The target is mouse transcriptional adaptor 2-like.

Target sequence: GSSGSSGIDSGLSPSVLMASNSGRRSAPPLNLTGLPGTEKLNEKEKELCQVVRLVPGAYLEYKSALLNECHKQGGLRLAQARALIKIDVNKTRKIYDFLIREGYITKA

Starting binder sequence: QEEEEEEIMELYEQLPEEYKEILDNINMMMDVEWEELGLPQESEELLEEKFSVEKEFVREAAARQAEEEAEEQQ

Co-folded model of the target and the binder:
């Protein structure tokens, strides 16, 4: 027997891993088929919604809010985006970076 | 509460990307656990739990950076 058991602080709690049943893959991509608003998304937007698991209607609402605010002030910061759409920071960052990369908003 | 959120976001933006990726993985695992239990995604309860974890994570990460910086100046 060797080492390996000195720390339990590996970044994820055992209960989270056990509840996921460990055999579960990471969250599967969201199936967009049949969801309202999917026809309004380009292929890159569909990929984004699938990866962050965001229904197209919610994404379109968030996109509209961020674009509107960006137009009003000539740029948008991540903290402002987070305040506008109020979802977790990971999804917010992914949407924000995407919208900047695709030219929909400008980073402040 | 809004002032706290601004402080947390400011600290978050200054974190190394490695920390941001760890938090992303944590939030994804929370989504998986929530789905496994059959609970609705993006519920207010899940979001509140994510915000709590985020705040604790970001404050601890920022404290480690401040401690490391102080040790380098010693």
């Amino acid at each position: 027997g060797s080492s390996g058991s000195s720390g339990i602080d590996s970044g994820l709690s055992p209960s989270v891993l056990m509840a996921s049943n460990s055999g579960r893959r990471s969250a599967p991509p969201l199936n967009l088929t049949g969801l309202p608003g999917t026809e309004k998304l380009n292929e890159k937007e569909k990929e984004l919604c699938q990866v962050v698991r965001l229904v197209p209607g919610a994404y379109l609402e968030y996109k509209s809010a961020l674009l509107n605010e960006c137009h009003k002030q000539g740029g948008l910061r991540l903290a402002q985006a987070r305040a506008l759409i109020k979802i977790d920071v990971n999804k917010t960052r992914k949407i924000y970076d995407f919208l900047i990369r695709e030219g929909y908003i400008t980073k402040a | 509460q809004e002032e706290e959120e601004e402080e947390i976001m400011e600290l978050y933006e200054q974190l190394p990307e490695e920390y941001k990726e760890i938090l992303d993985n944590i939030n994804m695992m929370m989504d998986v656990e929530w789905e496994e239990l059959g609970l609705p995604q993006e519920s207010e309860e899940l979001l509140e739990e994510k915000f709590s974890v985020e705040k604790e994570f970001v404050r601890e990460a920022a404290a480690r950076q401040a401690e490391e910086e102080a040790e380098e100046q010693q």

All structures here are modelled, and every verdict on binding is a prediction from the computed interface, not a measurement.

Our first trial puts arginine in place of the binder's Lys20, in helix 2, and alanine in place of Glu56, in helix 3. Predicted binding is about unchanged, so the starting sequence remains the working design. Lys20 rests against the target's Arg93, while arginine sets its positive charge near that like charge, and binder Glu17 loses its salt bridge there. Position 56 has no lasting contact either way.

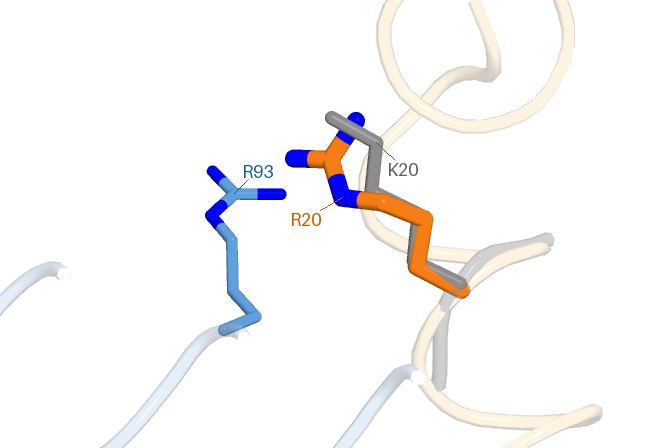
Arginine (orange) in place of Lys20 (gray), with target Arg93 (blue) and the old binder overlaid on the new pose. Each close-up shows one of several predicted models, with close polar atoms joined by dashes; the discussion ignores those that don't recur across predictions.

Trial 2 makes three mutations in helix 2: arginine in place of Lys20, glycine in place of Asp24 and asparagine in place of Met28. The variant is far inferior by the score and has no reliable placement. Met28 only grazes the target, but Asp24 hydrogen-bonds to target Asn90 and pairs with Lys94. Losing that acid to helix-loosening glycine is a plausible cause, though it is not isolated.

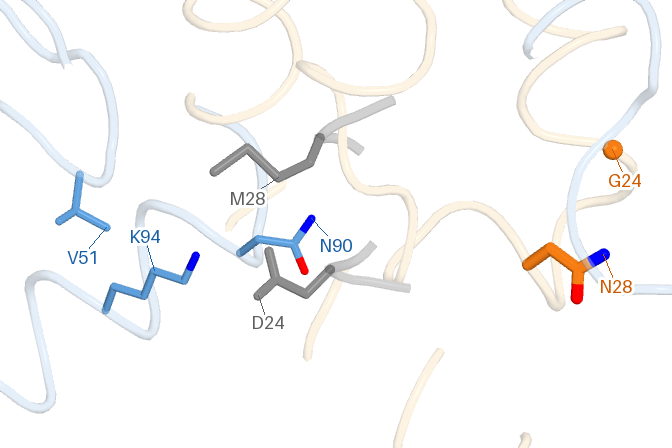
Asparagine in place of Met28 and glycine in place of Asp24, overlaid on the earlier pose with target Val51, Asn90 and Lys94.

Next comes aspartate in place of Glu54, in helix 3. This is predicted to diminish binding sharply. The glutamate forms a salt bridge with target Arg82 and lies against Val89, whereas the variant cannot be placed with confidence. Aspartate keeps the charge but is one methylene shorter, so reach may matter here, as may its weaker preference for helices.

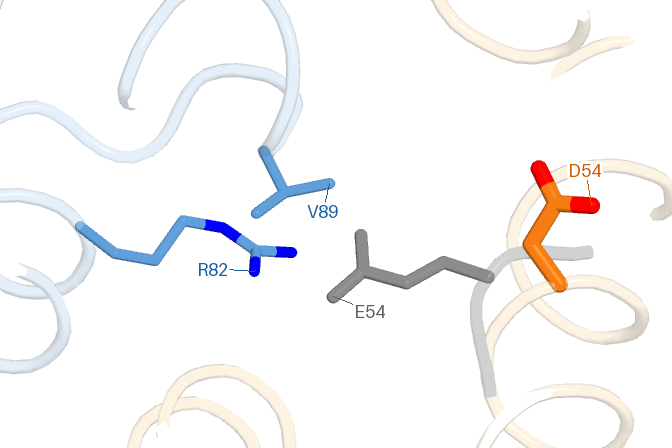
Aspartate in place of Glu54, overlaid on the earlier pose with target Arg82 and Val89.

Trial 4 puts leucine in place of Glu49, also in helix 3, and comes out about level in silico. Neither side chain steadily engages the target, which probably explains why trading a charge for a hydrocarbon matters so little. We keep the glutamate.

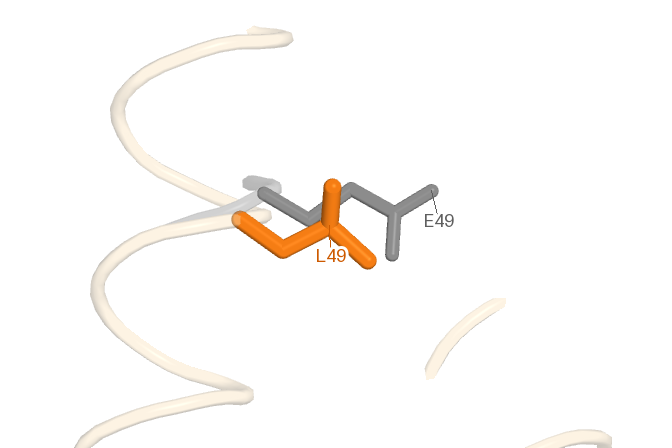
Leucine in place of Glu49, with no target residue near enough to draw.

Now take phenylalanine in place of Tyr12, in helix 1, with asparagine in place of Leu47, in helix 3. The score hardly moves, and neither is kept. Without its hydroxyl, the ring still meets target Val89 and exchanges Leu78 for Asn90. Asparagine, like leucine, sits against target Ile87.

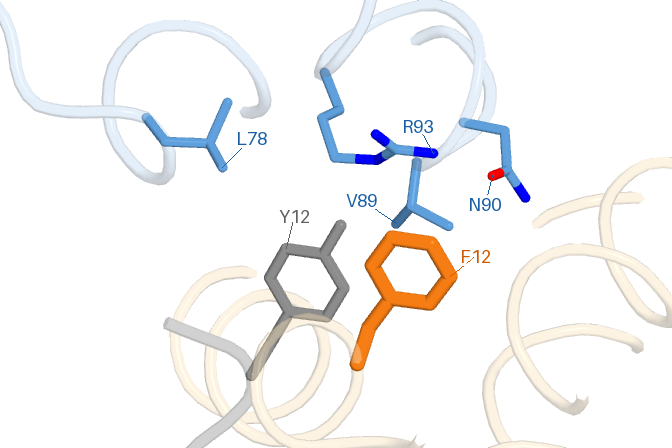
Phenylalanine in place of Tyr12, among target Leu78, Val89, Asn90 and Arg93.

Trial 6 pairs glycine in place of Asp24 with tyrosine in place of Met29, both in helix 2. It underperforms heavily in silico, and no dependable pose emerges. Met29 has no steady contact to lose, while Asp24 holds target Asn90 and Lys94. Two large setbacks now share this glycine, which strengthens the suspicion without proving it.

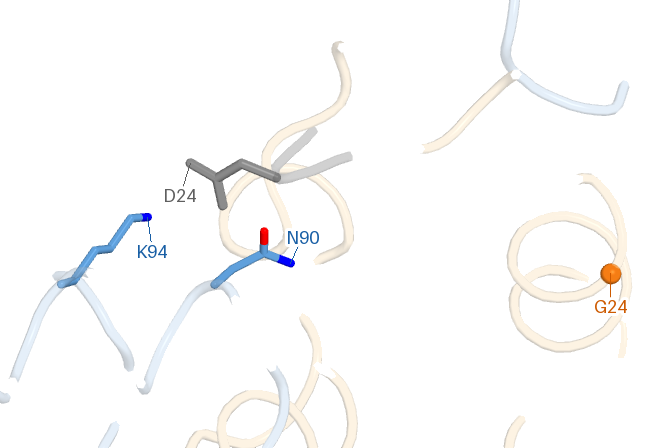
Glycine in place of Asp24, overlaid on the earlier pose with target Asn90 and Lys94.

What about asparagine in place of Leu47 alone? It is comparable by the score, and the working design stays. Leucine's packing against target Ile87 gives way to glancing contact with Lys86, Ile87 and Asp88, so a hydrophobic side chain seems optional here.

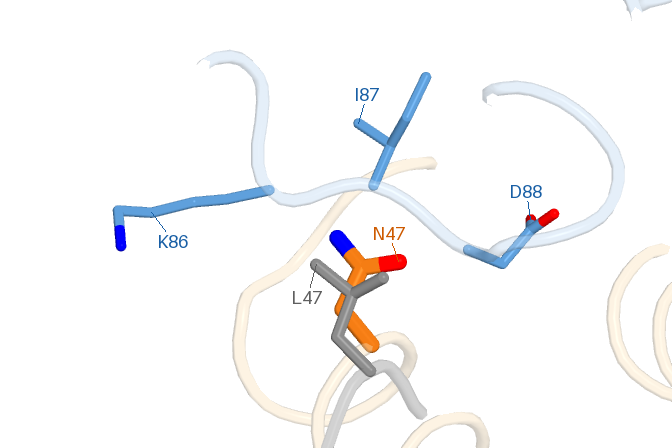
Asparagine in place of Leu47, beside target Lys86, Ile87 and Asp88.

Trial 8 brings glutamine in place of Glu13, in helix 1, and glutamate in place of Met29, in helix 2. Predicted binding holds roughly steady, and neither is adopted. The pose moves, but glutamine still leans on target Leu78, a contact that needs no charge. The new glutamate only brushes target Arg25.

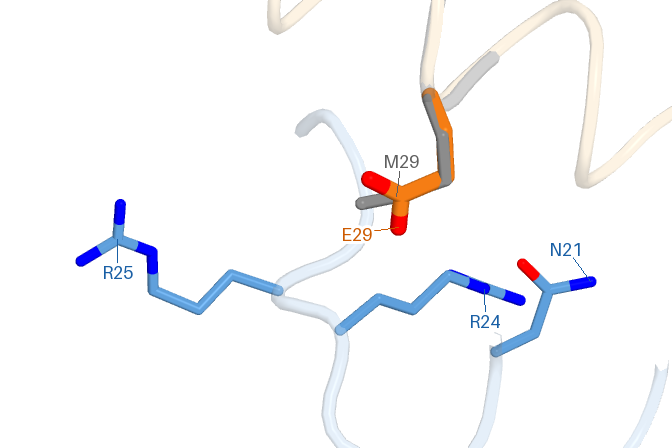
Glutamate in place of Met29, near target Asn21, Arg24 and Arg25, with the old binder overlaid on the new pose.

With proline in place of Glu35, in helix 2, trial 9 roughly ties in silico. The salt bridge to target Arg53 disappears, proline finds no partner, and the binder repositions. That bridge appears dispensable, although Glu35 stays in the working design.

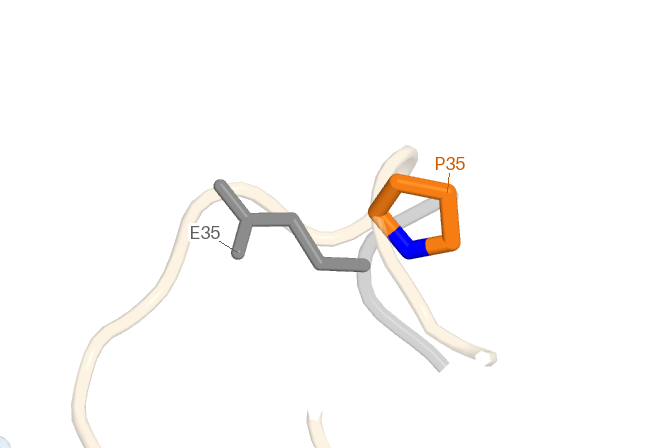
Proline in place of Glu35, with the old binder overlaid on the new pose and no target residue near enough to draw.

Trial 10 puts valine in place of Met9, in helix 1, and threonine in place of Lys20, in helix 2. The pair is predicted to boost binding and enters the working design. Valine meets the same target residues as methionine, namely Leu78, Ala79, Arg82 and Val89, and may fit this largely nonpolar patch with less flexibility to give up. Threonine only skims target Asn90 and Arg93, removing a positive charge from beside the latter. Binder Glu10 gains a salt bridge to target Arg77, while Glu17 loses its own to Arg93. We cannot credit either mutation alone.

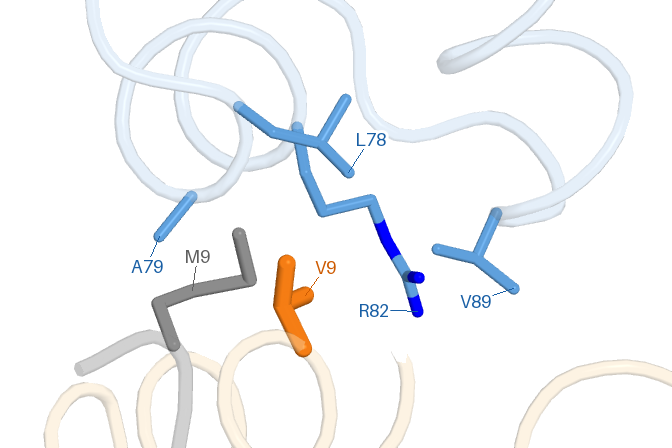
Valine in place of Met9, with target Leu78, Ala79, Arg82 and Val89.

Along helix 2, we next have valine in place of Thr20, valine in place of Ile22 and phenylalanine in place of Leu23. The result is greatly inferior by the score, with no trustworthy pose. In the working design, Ile22 rests on target Leu17, and Thr20 and Leu23 lightly touch the region around target Asn90. Shortening position 22 might lose packing, and enlarging position 23 might crowd the interface, but the causes are entangled.

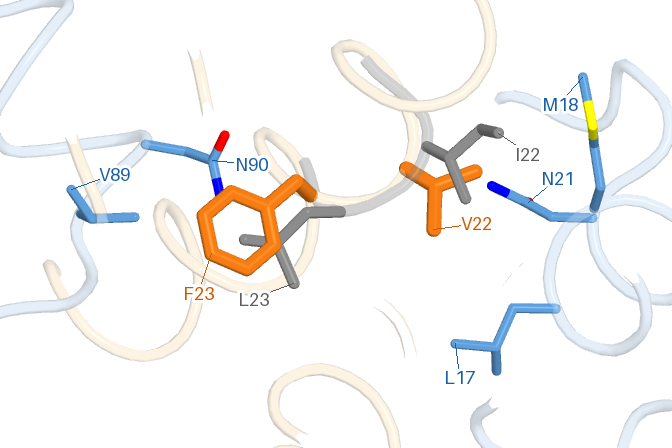
Valine in place of Ile22 and phenylalanine in place of Leu23, overlaid on the earlier pose with target Leu17, Met18, Asn21, Val89 and Asn90.

Trial 12 changes each helix in turn: arginine in place of Glu10, methionine in place of Glu33 and asparagine in place of Leu47. It outperforms the working design in silico, and all three carry forward. Their own contacts do not explain why. Position 10 loses its bridge to target Arg77, position 33 stays unengaged, and Asn47 merely grazes target Tyr62 and Ile87.

The benefit may be indirect. Binder Glu5 now pairs with target Arg82, and binder Asp31 trades an unfavorable neighbor, target Asp88, for a salt bridge with Arg53.

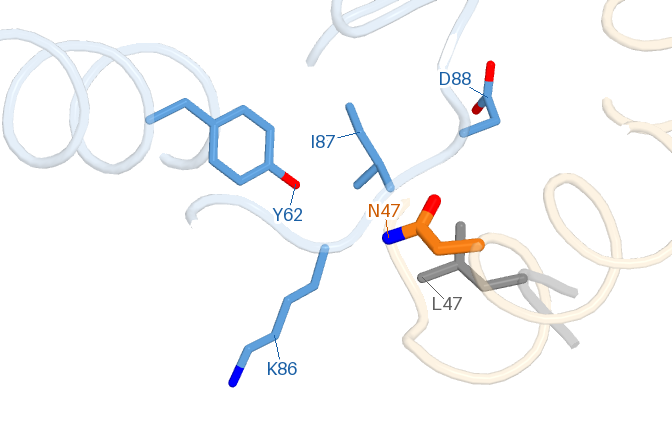
Asparagine in place of Leu47, with target Tyr62, Lys86, Ile87 and Asp88.

Next is methionine in place of Glu13, in helix 1, which is inferior by the score. Both side chains lie against target Leu78, and the pose shifts. The contacts offer no clear explanation, but a greasier residue beside a leucine is evidently no guarantee of a gain.

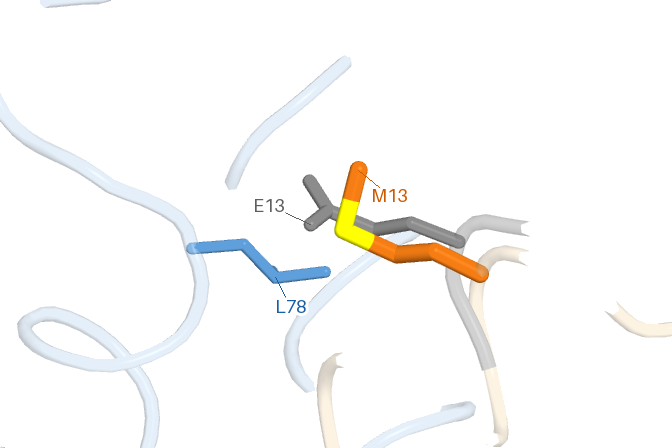
Methionine in place of Glu13, beside target Leu78.

Trial 14 puts glutamate in place of Met28, in helix 2. It is superior by the score and joins the working design. Methionine lies against target Ser26 and Ala27. Glutamate keeps that packing, hydrogen-bonds to their backbone, and reaches Arg25 with both packing and a salt bridge. A carboxylate likely suits this target loop because it can satisfy exposed backbone amides and a positive charge together. Here the credit belongs to a single mutation.

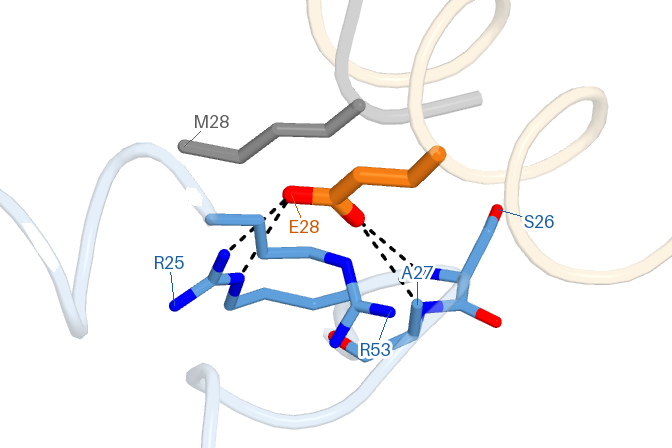
Glutamate in place of Met28, with target Arg25, Ser26, Ala27 and Arg53.

Back in helix 1, glycine in place of Val9 is predicted to diminish binding greatly. Valine nestles against target Leu78, Ala79 and Val89, whereas glycine scarcely reaches Ala79 and Arg82. The binder moves, and its Glu28 loses part of its hold on the target loop. Since methionine and valine both cover this patch, it seems to need some nonpolar bulk. Glycine may also loosen the helix.

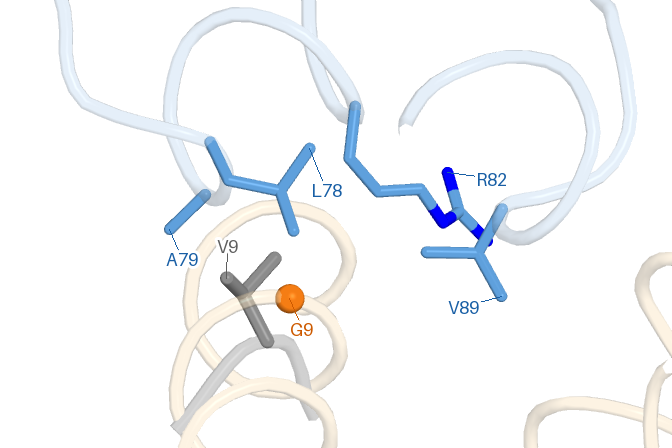
Glycine in place of Val9, with target Leu78, Ala79, Arg82 and Val89.

Trial 16 combines proline in place of Glu28 and threonine in place of Met29, in helix 2, with phenylalanine in place of Ala61, in helix 3. It underperforms by a wide margin in silico. In a shifted pose, proline retains only packing against target Ala27, losing the Arg25 bridge and the backbone hydrogen bonds. Thr29 gains a hydrogen bond to target Asn21, and position 61 remains unengaged. Proline, which can also distort a helix, is the likeliest cause, though it is not tested alone.

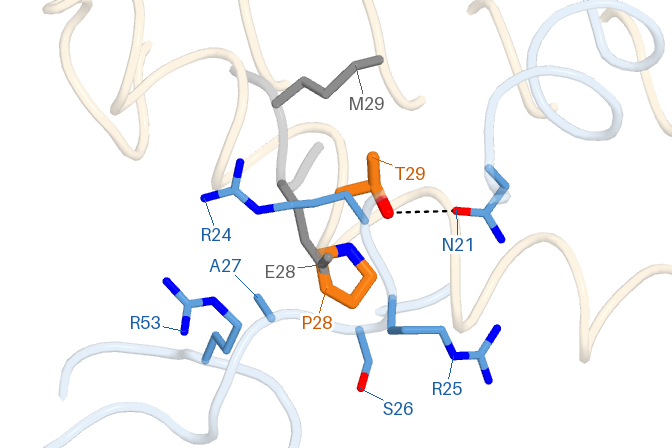
Proline in place of Glu28 and threonine in place of Met29, with target residues including Asn21, Arg25, Ser26 and Ala27.

Now consider tyrosine in place of Asn27, in helix 2, with methionine in place of Phe51 and glutamine in place of Glu67, in helix 3. This is far inferior by the score. Position 27 gives up a hydrogen bond to target Asp88 to lie on Val89 and Asn90, and position 51 leaves target Arg82 and Asp88 for Val89. Position 67 has no steady contact. As the pose changes, binder Val9 and Tyr12 lose target Val89, suggesting that the newcomers displace them.

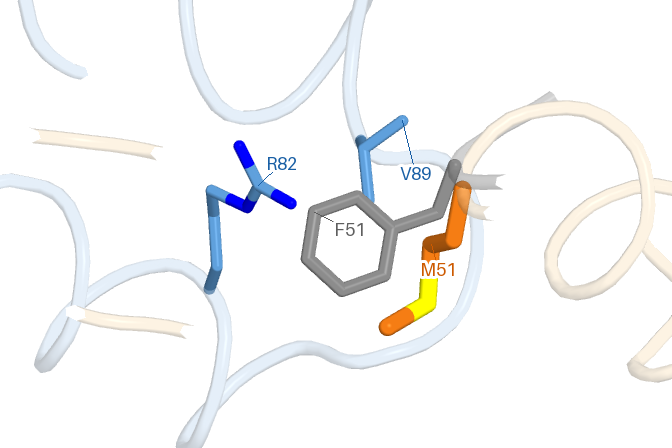
Methionine in place of Phe51, near target Arg82 and Val89, with the old binder overlaid on the new pose.

Trial 18 puts alanine in place of both Glu6, in helix 1, and Glu67, in helix 3. Together they are predicted to diminish binding. Glu6's salt bridge with target Arg77 vanishes, the pose shifts, and binder Glu28 loses its hydrogen bonds to the target backbone. Position 67 engages nothing either way, so the lost bridge is the more probable explanation.

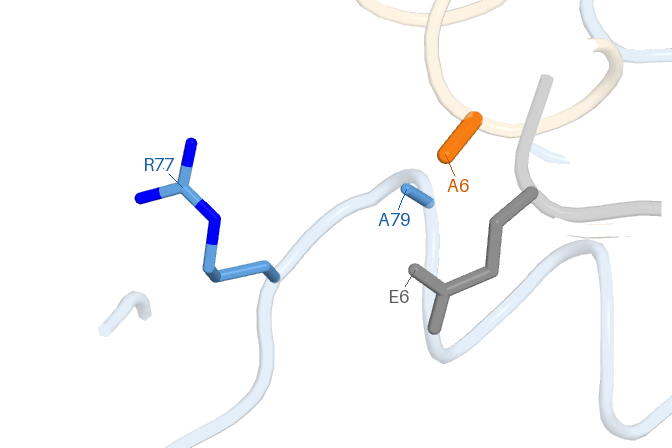
Alanine in place of Glu6, with target Arg77 and Ala79.

Trial 19 introduces tryptophan in place of Asp24, in helix 2, with proline in place of Lys50 and methionine in place of Arg64, in helix 3. In silico, it underperforms severely. Tryptophan spreads over target Val52, Asn90, Lys91 and Lys94 but forfeits the Asn90 hydrogen bond and the Lys94 salt bridge. Proline removes a like charge near target Lys91, perhaps at the cost of bending the helix, and Met64 just brushes target Ser15. The binder shifts, and its Val9 and Glu28 lose contacts. Added bulk apparently cannot offset these combined losses.

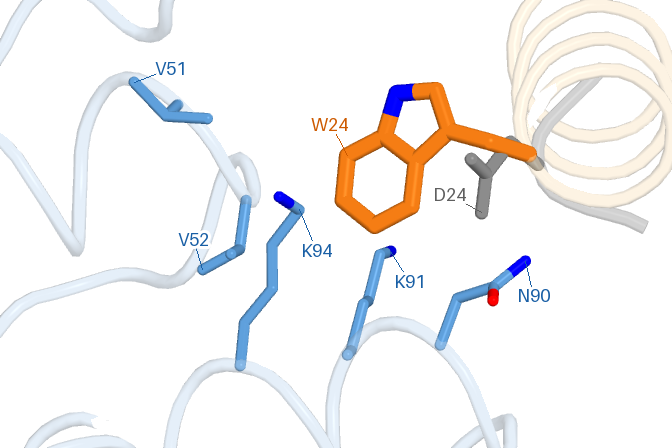
Tryptophan in place of Asp24, with target Val51, Val52, Asn90, Lys91 and Lys94.

The best design overall is therefore the one from trial 14, far superior to the start by the score and with a confidently modelled interface. It carries Val9 and Thr20 from trial 10, Arg10, Met33 and Asn47 from trial 12, and Glu28.

Final binder sequence: QEEEEEEIVRLYEQLPEEYTEILDNINEMMDVMWEELGLPQESEELNEEKFSVEKEFVREAAARQAEEEAEEQQ

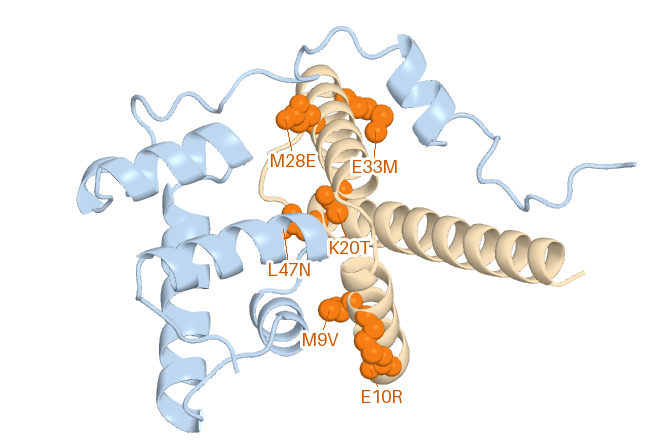
The whole final complex, with the target pale blue, the binder pale orange and the side chains that differ from the start as orange spheres.

So what does this target want? The predictions favor acidic side chains that reach its basic residues: binder Glu5 to target Arg82, Glu6 to Arg77, Asp24 to Lys94, Asp31 to Arg53 and, with the cleanest evidence, Glu28 to Arg25 and the neighboring loop backbone. They favor glutamate over aspartate at binder position 54, which in the final model hydrogen-bonds to the backbone of target Val89 and Asn90.

They also favor a compact nonpolar residue at binder position 9, against target Leu78, Ala79 and Val89. Nearby, the binder's aromatic Tyr12 and Phe51 supply packing and its Asn27 bonds to target Asp88, although their separate contributions are untested. Binder positions 35, 47 and 49 tolerate the replacements tried. The predictions argue against glycine at position 9 and methionine at 13 and, less directly because other mutations accompany them, against glycine or tryptophan at 24, proline at 28 or 50, and larger rings at 23 or 27.